Let's begin with the starting design, an antibody Fv, and how it sits on its target, a TipAS antibiotic-recognition domain-containing protein from an Actinomycetota bacterium.

Here is the target sequence, which may be one domain of that protein: MQSNYHSSQYQNNYTKEQNQQFTEQFSLITARFQELMLQGLPPTSEEAQAAVKAQYEFTTQFWQPNKEAFKSLAMTYILPTEYSKFYQKLGDGLGQYVYEAICYWSDNNLN

And here is the starting Fv: VH: EVQLVESGGGLVQPGGSLRLSCAASEITISKYAMRWVRQAPGKGLEWVSDITSTGTTKYADSVKGRFSISRDNSKNTMYLQMSDLRAEDTAVYYCARVSYRPSQGMDVWGQGTTVTVSS VL: DIQMTQSPASLSASVGDRVTISCQASQDITYDLNWYQHKPGRAPKLLIFDASKLQTGVPSRFSGSGSGTHFTLTISSLQPEDIATYYCLQLYKSPKTFGGGTKVEIK

Structure prediction before any mutation:
């Protein structure tokens, strides 16, 4: 799983244990998005936006994205990348769902 | 063209039970959340219950503990088991398929089946 | 639970009139609001989603607007086939809740 790596501006200098913890954190966040999508809650819903906040706080362990940077990260979930393949395995449309959720949250919470 | 058909409604005494069915044709429901919505005489629409494609269920407080939603994807059918029926459960019951795009809500509805709870 | 309050409860208008129906949410629901048309003896029909987006196959005389707590459904030129009860539905938070409905009639 490569979703916690984003572009050349990021360097991996973490221990094996730290990387395992990051993978587990990201997996929980992703599972939450899948659960919300299956319940029929829009990406702008209260719970979906809270999941984006958790995604943002996870991301800040590595770097501090501004609005456009966070949207660019989310774009990798819908472009033909290894990240979108990951989301496709979990469910049809999940990458698009997370992308829309992040875009809305970013527009309302970041500069 | 009718794609969801409810059945199993009828007249029942208070405290009785009924099982409603929602059979899909020409569309599939296996990957979609499904929903029951009801309308009491002279009243508006009221959400009753949801079931996700993976079987997670939710209920309105007014029916919790008395109603049970289920699905059989091999038969392309959803069910509502109603127990301990009360006069306020009298309504037309609609089944609906929740769109794969959650923002669109319910994209396909049945035409309803009538449940009357009367002594 | 989020209360959805529709107004008016009913209205009468002439063919060709502009009709506006309001829906008020008890808290900010972003734009997670749908409008449904329900005619007696028929299945409800989705008209508007995301507060303002027109569902495929719905006539362009229908439009929706609003965000946050106040939403409107507008019929720009009322037609006889628009006689129905109209419901808003919030999708922002479980349990999903409908407004009380607005019955539209022709004078």
């Amino acid at each position: 799983m490569q979703s916690n790596y984003h572009s050349s501006q990021y360097q991996n200098n973490y221990t094996k244990e730290q990387n395992q913890q990051f993978t587990e954190q990201f997996s929980l966040i992703t599972a939450r998005f899948q659960e919300l999508m299956l319940q029929g809650l829009p990406p702008t819903s209260e719970e979906a936006q809270a999941a984006v906040k958790a995604q943002y706080e996870f991301t800040t362990q590595f770097w501090q994205p501004n609005k456009e940077a966070f949207k660019s990260l989310a774009m990798t979930y819908i472009l033909p990348t290894e990240y979108s393949k990951f989301y496709q395995k979990l469910g049809d449309g999940l990458g698009q769902y997370v992308y829309e959720a992040i875009c809305y949250w970013s527009d309302n919470n970041l500069n | 063209e009718v794609q969801l058909v409810e059945s199993g409604g009828g007249l029942v005494q208070p405290g009785g039970s009924l099982r409603l069915s929602c059979a899909a044709s020409e569309i599939t429901i296996s990957k979609y959340a499904m929903r029951w919505v009801r309308q009491a005489p002279g009243k508006g629409l009221e959400w009753v219950s949801d079931i996700t494609s993976t079987g997670t269920t939710k209920y309105a407080d007014s029916v919790k503990g008395r109603f049970s939603i289920s699905r059989d994807n091999s038969k392309n059918t959803m069910y509502l088991q109603m127990s301990d029926l009360r006069a306020e459960d009298t309504a037309v019951y609609y089944c609906a398929r929740v769109s794969y795009r959650p923002s669109q809500g319910m994209d396909v509805w049945g035409q309803g089946t009538t449940v009357t709870v009367s002594s | 639970d989020i209360q959805m309050t529709q107004s008016p409860a009913s209205l009468s208008a002439s063919v060709g009139d502009r009709v506006t129906i309001s829906c008020q949410a008890s808290q900010d629901i972003t734009y997670d609001l749908n409008w449904y048309q329900h005619k007696p003896g028929r299945a409800p029909k989705l008209l508007i989603f995301d507060a303002s987006k027109l569902q495929t196959g719905v006539p362009s005389r229908f439009s929706g607007s609003g965000s946050g707590t106040h939403f409107t459904l507008t019929i720009s030129s009322l037609q006889p086939e628009d006689i129905a009860t109209y419901y808003c539905l919030q999708l922002y938070k479980s349990p999903k809740t409908f407004g009380g409905g607005t019955k539209v009639e022709i004078k």

We number each chain sequentially, without an antibody numbering scheme. Every structure here is a prediction, and every effect on binding is a computed judgment of the modelled interface, with nothing measured.

The Fv sits over the target's stretch from M37 to E46. Heavy-chain T52 rests on Q39, and heavy-chain P102 nestles against M37, G40, L41 and Y97. Light-chain T30, Y31 and D32, in CDR-L1, cover the target's P42, T44, S45 and Y104 between them, while light-chain L91, Y92 and K93, in CDR-L3, meet P42, S45 and E46. We compare each mutant with the template, meaning the best design so far.

## Mutant 1: light-chain D32N

Light-chain D32N ranks worse than the starting design. The aspartate lies against the target's P42 and T44, hydrogen bonding to T44 and to the backbone of S45. Neutral asparagine keeps the packing and the T44 bond, but trades the S45 backbone for that of T44. Elsewhere, light-chain S94 gains hydrogen bonds to the target's E47, and light-chain Y31 loses touch with Y104. With gains and losses mixed, the contacts offer no clear cause.

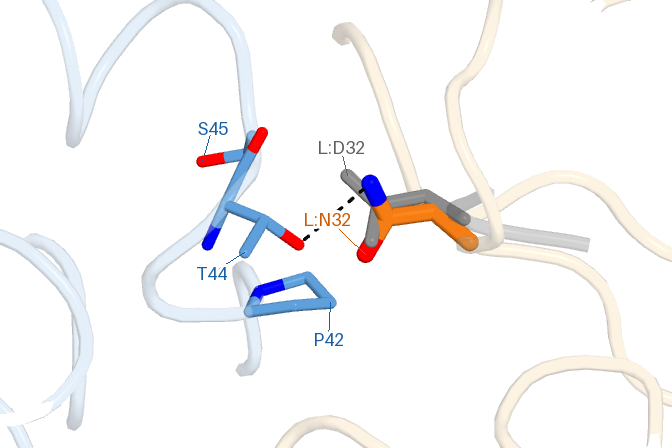
Light-chain D32N beside the target's P42, T44 and S45, with the old side chain in gray, the new one in orange and target residues in blue. Dashes in these pictures mark polar contacts in a single prediction; the text counts only contacts that most of the models share.

## Mutant 2: light-chain K93N

With light-chain K93N, the design is far inferior by the score. The lysine lies along the target's helical E46 and forms a salt bridge with it, whereas the mutant has no reliable predicted pose. Asparagine is shorter and uncharged, so losing that charge pair is a likely cause.

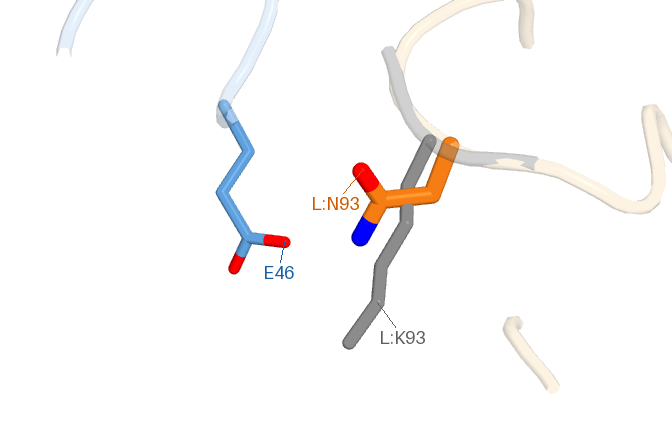
Light-chain K93N, laid onto the earlier design's pose, with the target's E46.

## Mutant 3: light-chain Y92R

Next door, light-chain Y92R also ranks far worse. The tyrosine packs against the target's S45 and E46, and its backbone hydrogen bonds to the backbone of E46. With arginine, the Fv cannot be placed with confidence. A positive charge might look attractive near a glutamate, but a flexible chain is probably a poor replacement for the flat ring.

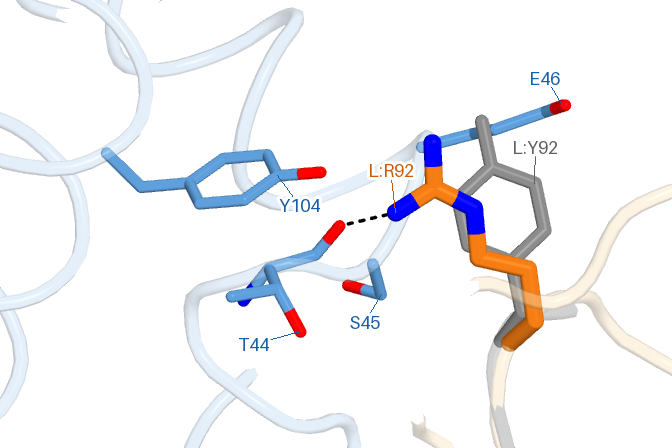
Light-chain Y92R among the target's T44, S45, E46 and Y104.

## Mutant 4: heavy-chain P102L

Moving to CDR-H3, heavy-chain P102L ranks far worse than the template. Proline fits against the target's M37, G40, L41 and Y97, and with leucine the pose becomes uncertain. Both residues are nonpolar, so I suspect that shape matters here: leucine reaches farther and gives up proline's restraint on the loop backbone.

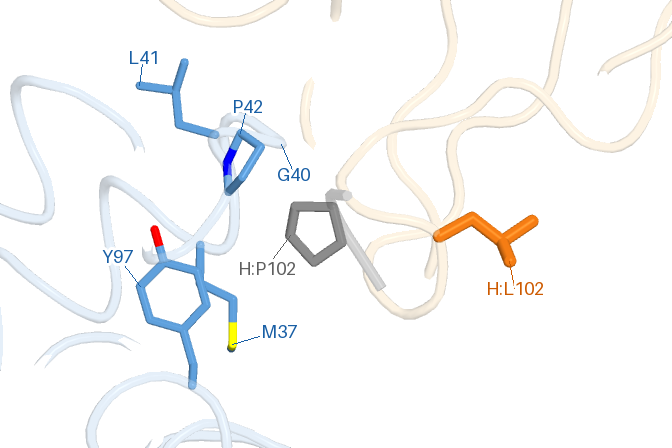
Heavy-chain P102L, overlaid on the earlier design's pose, with the target's M37, G40, L41, P42 and Y97.

## Mutant 5: light-chain Y31T, L91G and K96V

Together, light-chain Y31T, L91G and K96V give a design that is far inferior by the score. In the template, Y31 covers the target's T44 and Y104, L91 presses on P42, and K96 just grazes Q39, G40 and L41. All three side chains shrink, and no dependable pose emerges. Lost packing is plausible, but we cannot blame any one substitution.

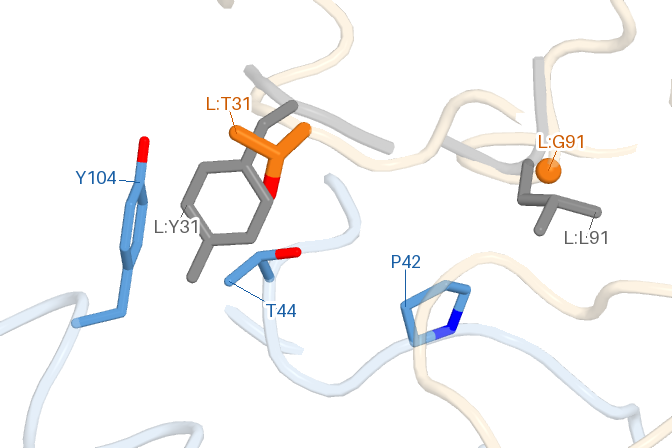
Light-chain Y31T and L91G, laid onto the earlier design's pose, near the target's P42, T44 and Y104.

## Mutant 6: light-chain Y92D

Light-chain Y92D ranks far worse, and its placement is again uncertain. Aspartate removes the ring that lies on the target's S45 and E46 and would put a negative charge near that glutamate. Since arginine fares badly too, the missing ring is a simpler explanation than the sign of the charge.

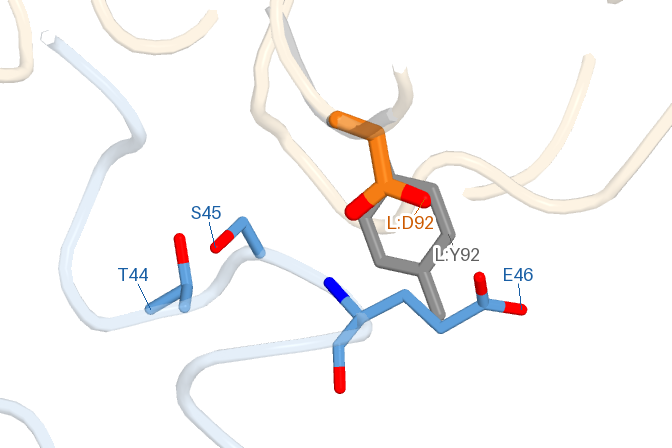
Light-chain Y92D, overlaid on the earlier design's pose, with the target's T44, S45 and E46.

## Mutant 7: light-chain K93P

Putting in light-chain K93P leaves the design far inferior by the score, without a trustworthy pose. Like asparagine, proline cannot supply lysine's salt bridge to the target's E46. It may also distort the backbone beside light-chain Y92, though the lost charge pair could account for both mutants.

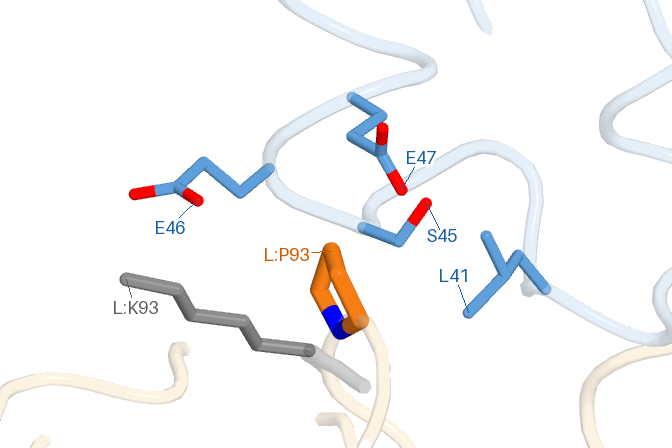
Light-chain K93P, laid onto the earlier design's pose, with the target's L41, S45, E46 and E47.

## Mutant 8: light-chain K96Y

The mutant carrying light-chain K96Y ranks far worse. This CDR-L3 lysine only brushes the target's Q39, G40 and L41, yet tyrosine leaves the whole pose in doubt. There is little contact to lose, so perhaps a broad, rigid ring has no room here.

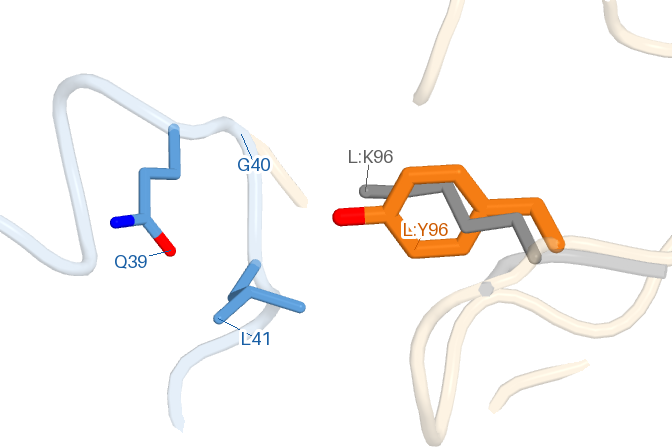
Light-chain K96Y near the target's Q39, G40 and L41.

## Mutant 9: light-chain D32H

Light-chain D32H is far inferior to the template by the score. Aspartate's compact fit against the target's P42, T44 and S45 gives way to an unresolved pose. Histidine can hydrogen bond, but its ring may be too bulky for a spot where asparagine at least stays seated.

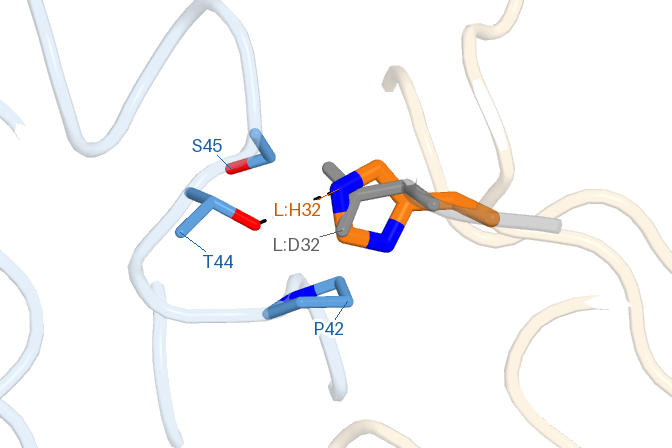
Light-chain D32H with the target's P42, T44 and S45.

## Mutant 10: heavy-chain A33S

Heavy-chain A33S ranks better and becomes the template. Alanine, in CDR-H1, hardly reaches the target's L38, while serine hydrogen bonds to the L38 backbone. Light-chain K96 also gains a bond to the backbone of the target's Q39, although light-chain Y31 loses its packing on Y104. The hydroxyl probably helps by satisfying a backbone group near the end of a helix while adding very little bulk.

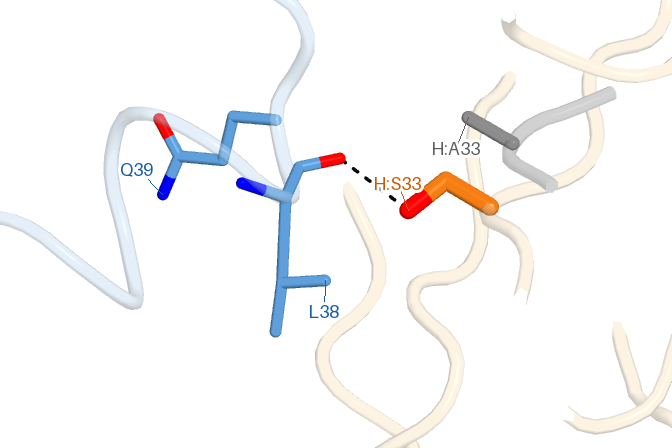
Heavy-chain A33S beside the target's L38 and Q39.

## Mutant 11: light-chain L91I

On this new template, light-chain L91I ranks worse. Leucine and isoleucine both pack against the target's P42, so the contacts do not explain the difference. Isoleucine branches closer to the backbone and may fit the proline ring less comfortably.

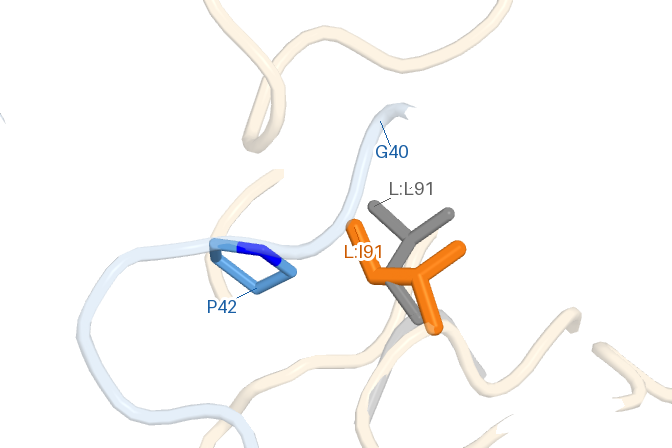
Light-chain L91I with the target's G40 and P42.

## Mutant 12: light-chain Y31H

By the score, light-chain Y31H is inferior. The tyrosine still rests on the target's T44 in this template, whereas histidine makes no consistent contact. Its smaller, more polar ring seems unable to cover the same surface.

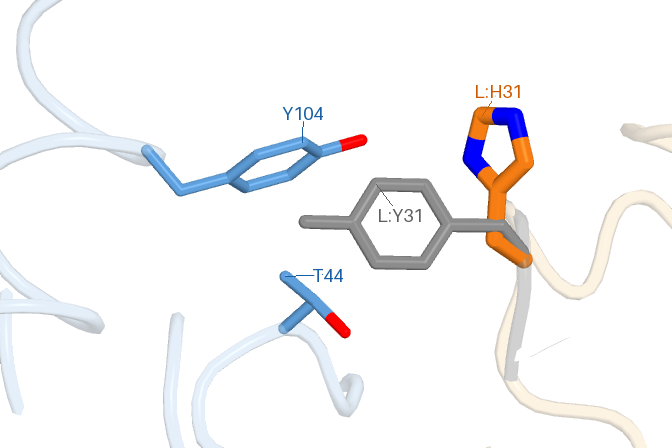
Light-chain Y31H near the target's T44 and Y104.

## Mutant 13: heavy-chain Q104S with light-chain D32N and K96I

Heavy-chain Q104S with light-chain D32N and K96I ranks better, and we carry all three forward. In CDR-H3, glutamine has no steady contact, while the smaller serine settles against the target's P42. Light-chain N32 keeps the P42 packing and T44 hydrogen bond, adds packing on T44, and swaps the S45 backbone bond for one to the T44 backbone. Light-chain I96 gives up lysine's bond to the Q39 backbone and only skims L41, where lysine packs.

Remember that D32N alone ranks worse on the starting design. It may depend on its new surroundings, or the other substitutions may outweigh it. A closer fit around the target's P42 is plausible, but we cannot assign the credit.

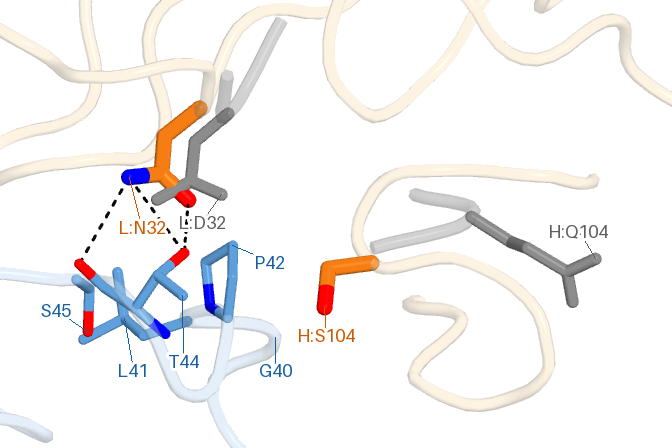
Light-chain D32N and heavy-chain Q104S around the target's G40, L41, P42, T44 and S45.

## Mutant 14: light-chain L91I

Against the updated template, light-chain L91I ranks far worse. Either side chain still touches the target's P42, so again the contacts leave the result unexplained. With heavy-chain S104 now on that proline too, there may be less tolerance for a change of shape.

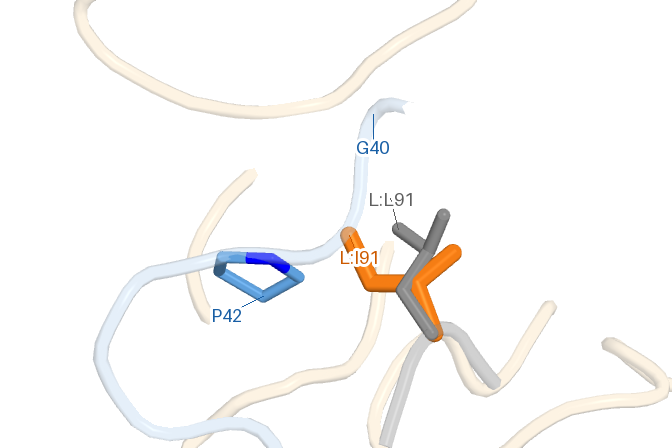
Light-chain L91I beside the target's G40 and P42.

## Mutant 15: light-chain T30I

Light-chain T30I is superior by the score and gives us our next template. By this stage, the threonine makes only glancing contact with the target's T44 and Y104. Isoleucine packs against Y104, which lies in a helix. It keeps threonine's branched shape but replaces the hydroxyl with a longer nonpolar arm, which likely suits the aromatic ring.

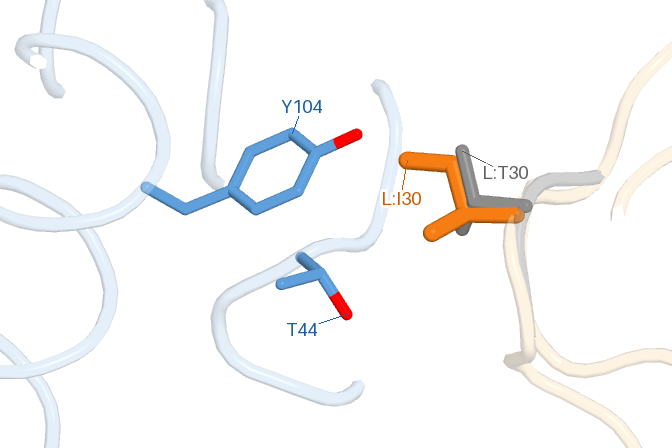
Light-chain T30I with the target's T44 and Y104.

## Mutant 16: heavy-chain T57I with light-chain Q55H and L91I

The combination of heavy-chain T57I with light-chain Q55H and L91I ranks far worse. Heavy-chain position 57, in CDR-H2, and light-chain position 55, in CDR-L2, have no lasting contact with the target before or after. Light-chain position 91 stays on the target's P42. Its earlier results make L91I a suspect, but this mutant alone cannot separate the three.

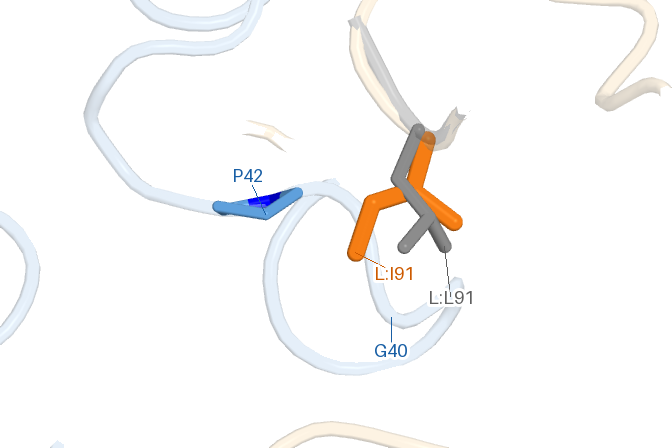
Light-chain L91I near the target's G40 and P42.

## Mutant 17: light-chain L91I

By itself on the same template, light-chain L91I is inferior by the score, with the packing on the target's P42 again retained. The drop is smaller than for the triple mutant, hinting that one or both of the other substitutions cost something indirectly. Leucine stays.

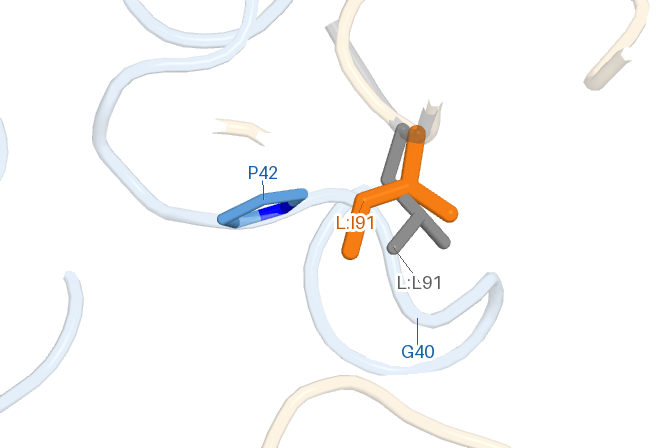
Light-chain L91I shown with the target's G40 and P42.

## Mutant 18: heavy-chain S33Q

Heavy-chain S33Q ranks far worse than the template. Serine's hydrogen bond to the backbone of the target's L38 disappears, and glutamine lies against Q39 instead. Glutamine is polar too, but probably too long to make that close approach to the backbone.

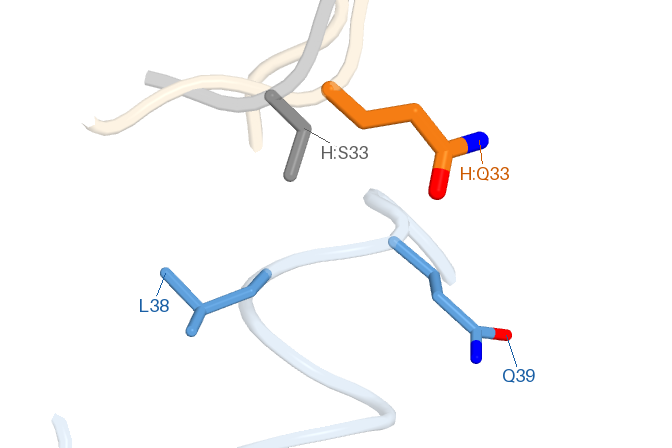
Heavy-chain S33Q beside the target's L38 and Q39.

## What the target wants

Our best design is mutant 15, which carries heavy-chain A33S and Q104S with light-chain T30I, D32N and K96I. It ranks far better than the start, and its predicted interface is confident.

Here is its sequence: VH: EVQLVESGGGLVQPGGSLRLSCAASEITISKYSMRWVRQAPGKGLEWVSDITSTGTTKYADSVKGRFSISRDNSKNTMYLQMSDLRAEDTAVYYCARVSYRPSSGMDVWGQGTTVTVSS VL: DIQMTQSPASLSASVGDRVTISCQASQDIIYNLNWYQHKPGRAPKLLIFDASKLQTGVPSRFSGSGSGTHFTLTISSLQPEDIATYYCLQLYKSPITFGGGTKVEIK

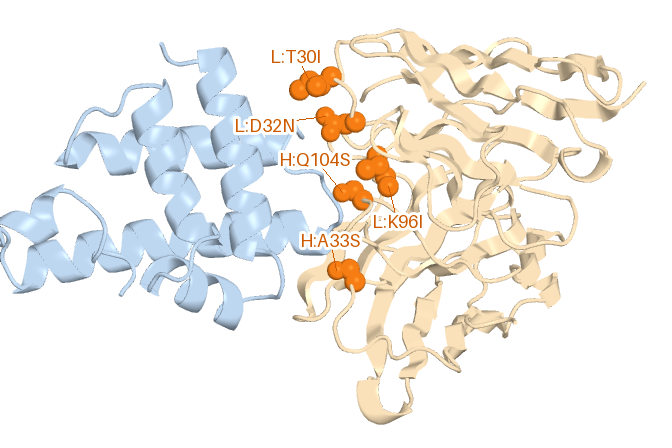
The whole final complex, with the target in pale blue, the binder in pale orange and side chains that differ from the start as orange spheres.

At the target's L38 and Q39, the predictions favor hydrogen bonds to the backbone, supplied by heavy-chain S33 and R35. Position 33 does best with a small hydroxyl side chain. Heavy-chain T52 and Y100 add packing on L38, with Y100 also on M37, and heavy-chain R101 reaches the target's D92 and G93, though none of these three is varied here.

Around the target's P42 and T44, the predictions favor a close fit: leucine at light-chain 91, a compact hydrogen-bonding residue at light-chain 32, and serine at heavy-chain 104, the last supported only in combination. The target's Y104 suits a nonpolar partner such as light-chain I30. At the target's E46, the preference is for an aromatic ring at light-chain 92 and a long, positive side chain at light-chain 93, with light-chain S94 hydrogen bonding to the neighboring E47.

Finally, the predictions argue against losing that ring or salt bridge, against isoleucine at light-chain 91, and against bulky residues at light-chain 32 and 96 or heavy-chain 33. They also favor keeping light-chain Y31 and heavy-chain P102, even though neither is among the final design's main contacts.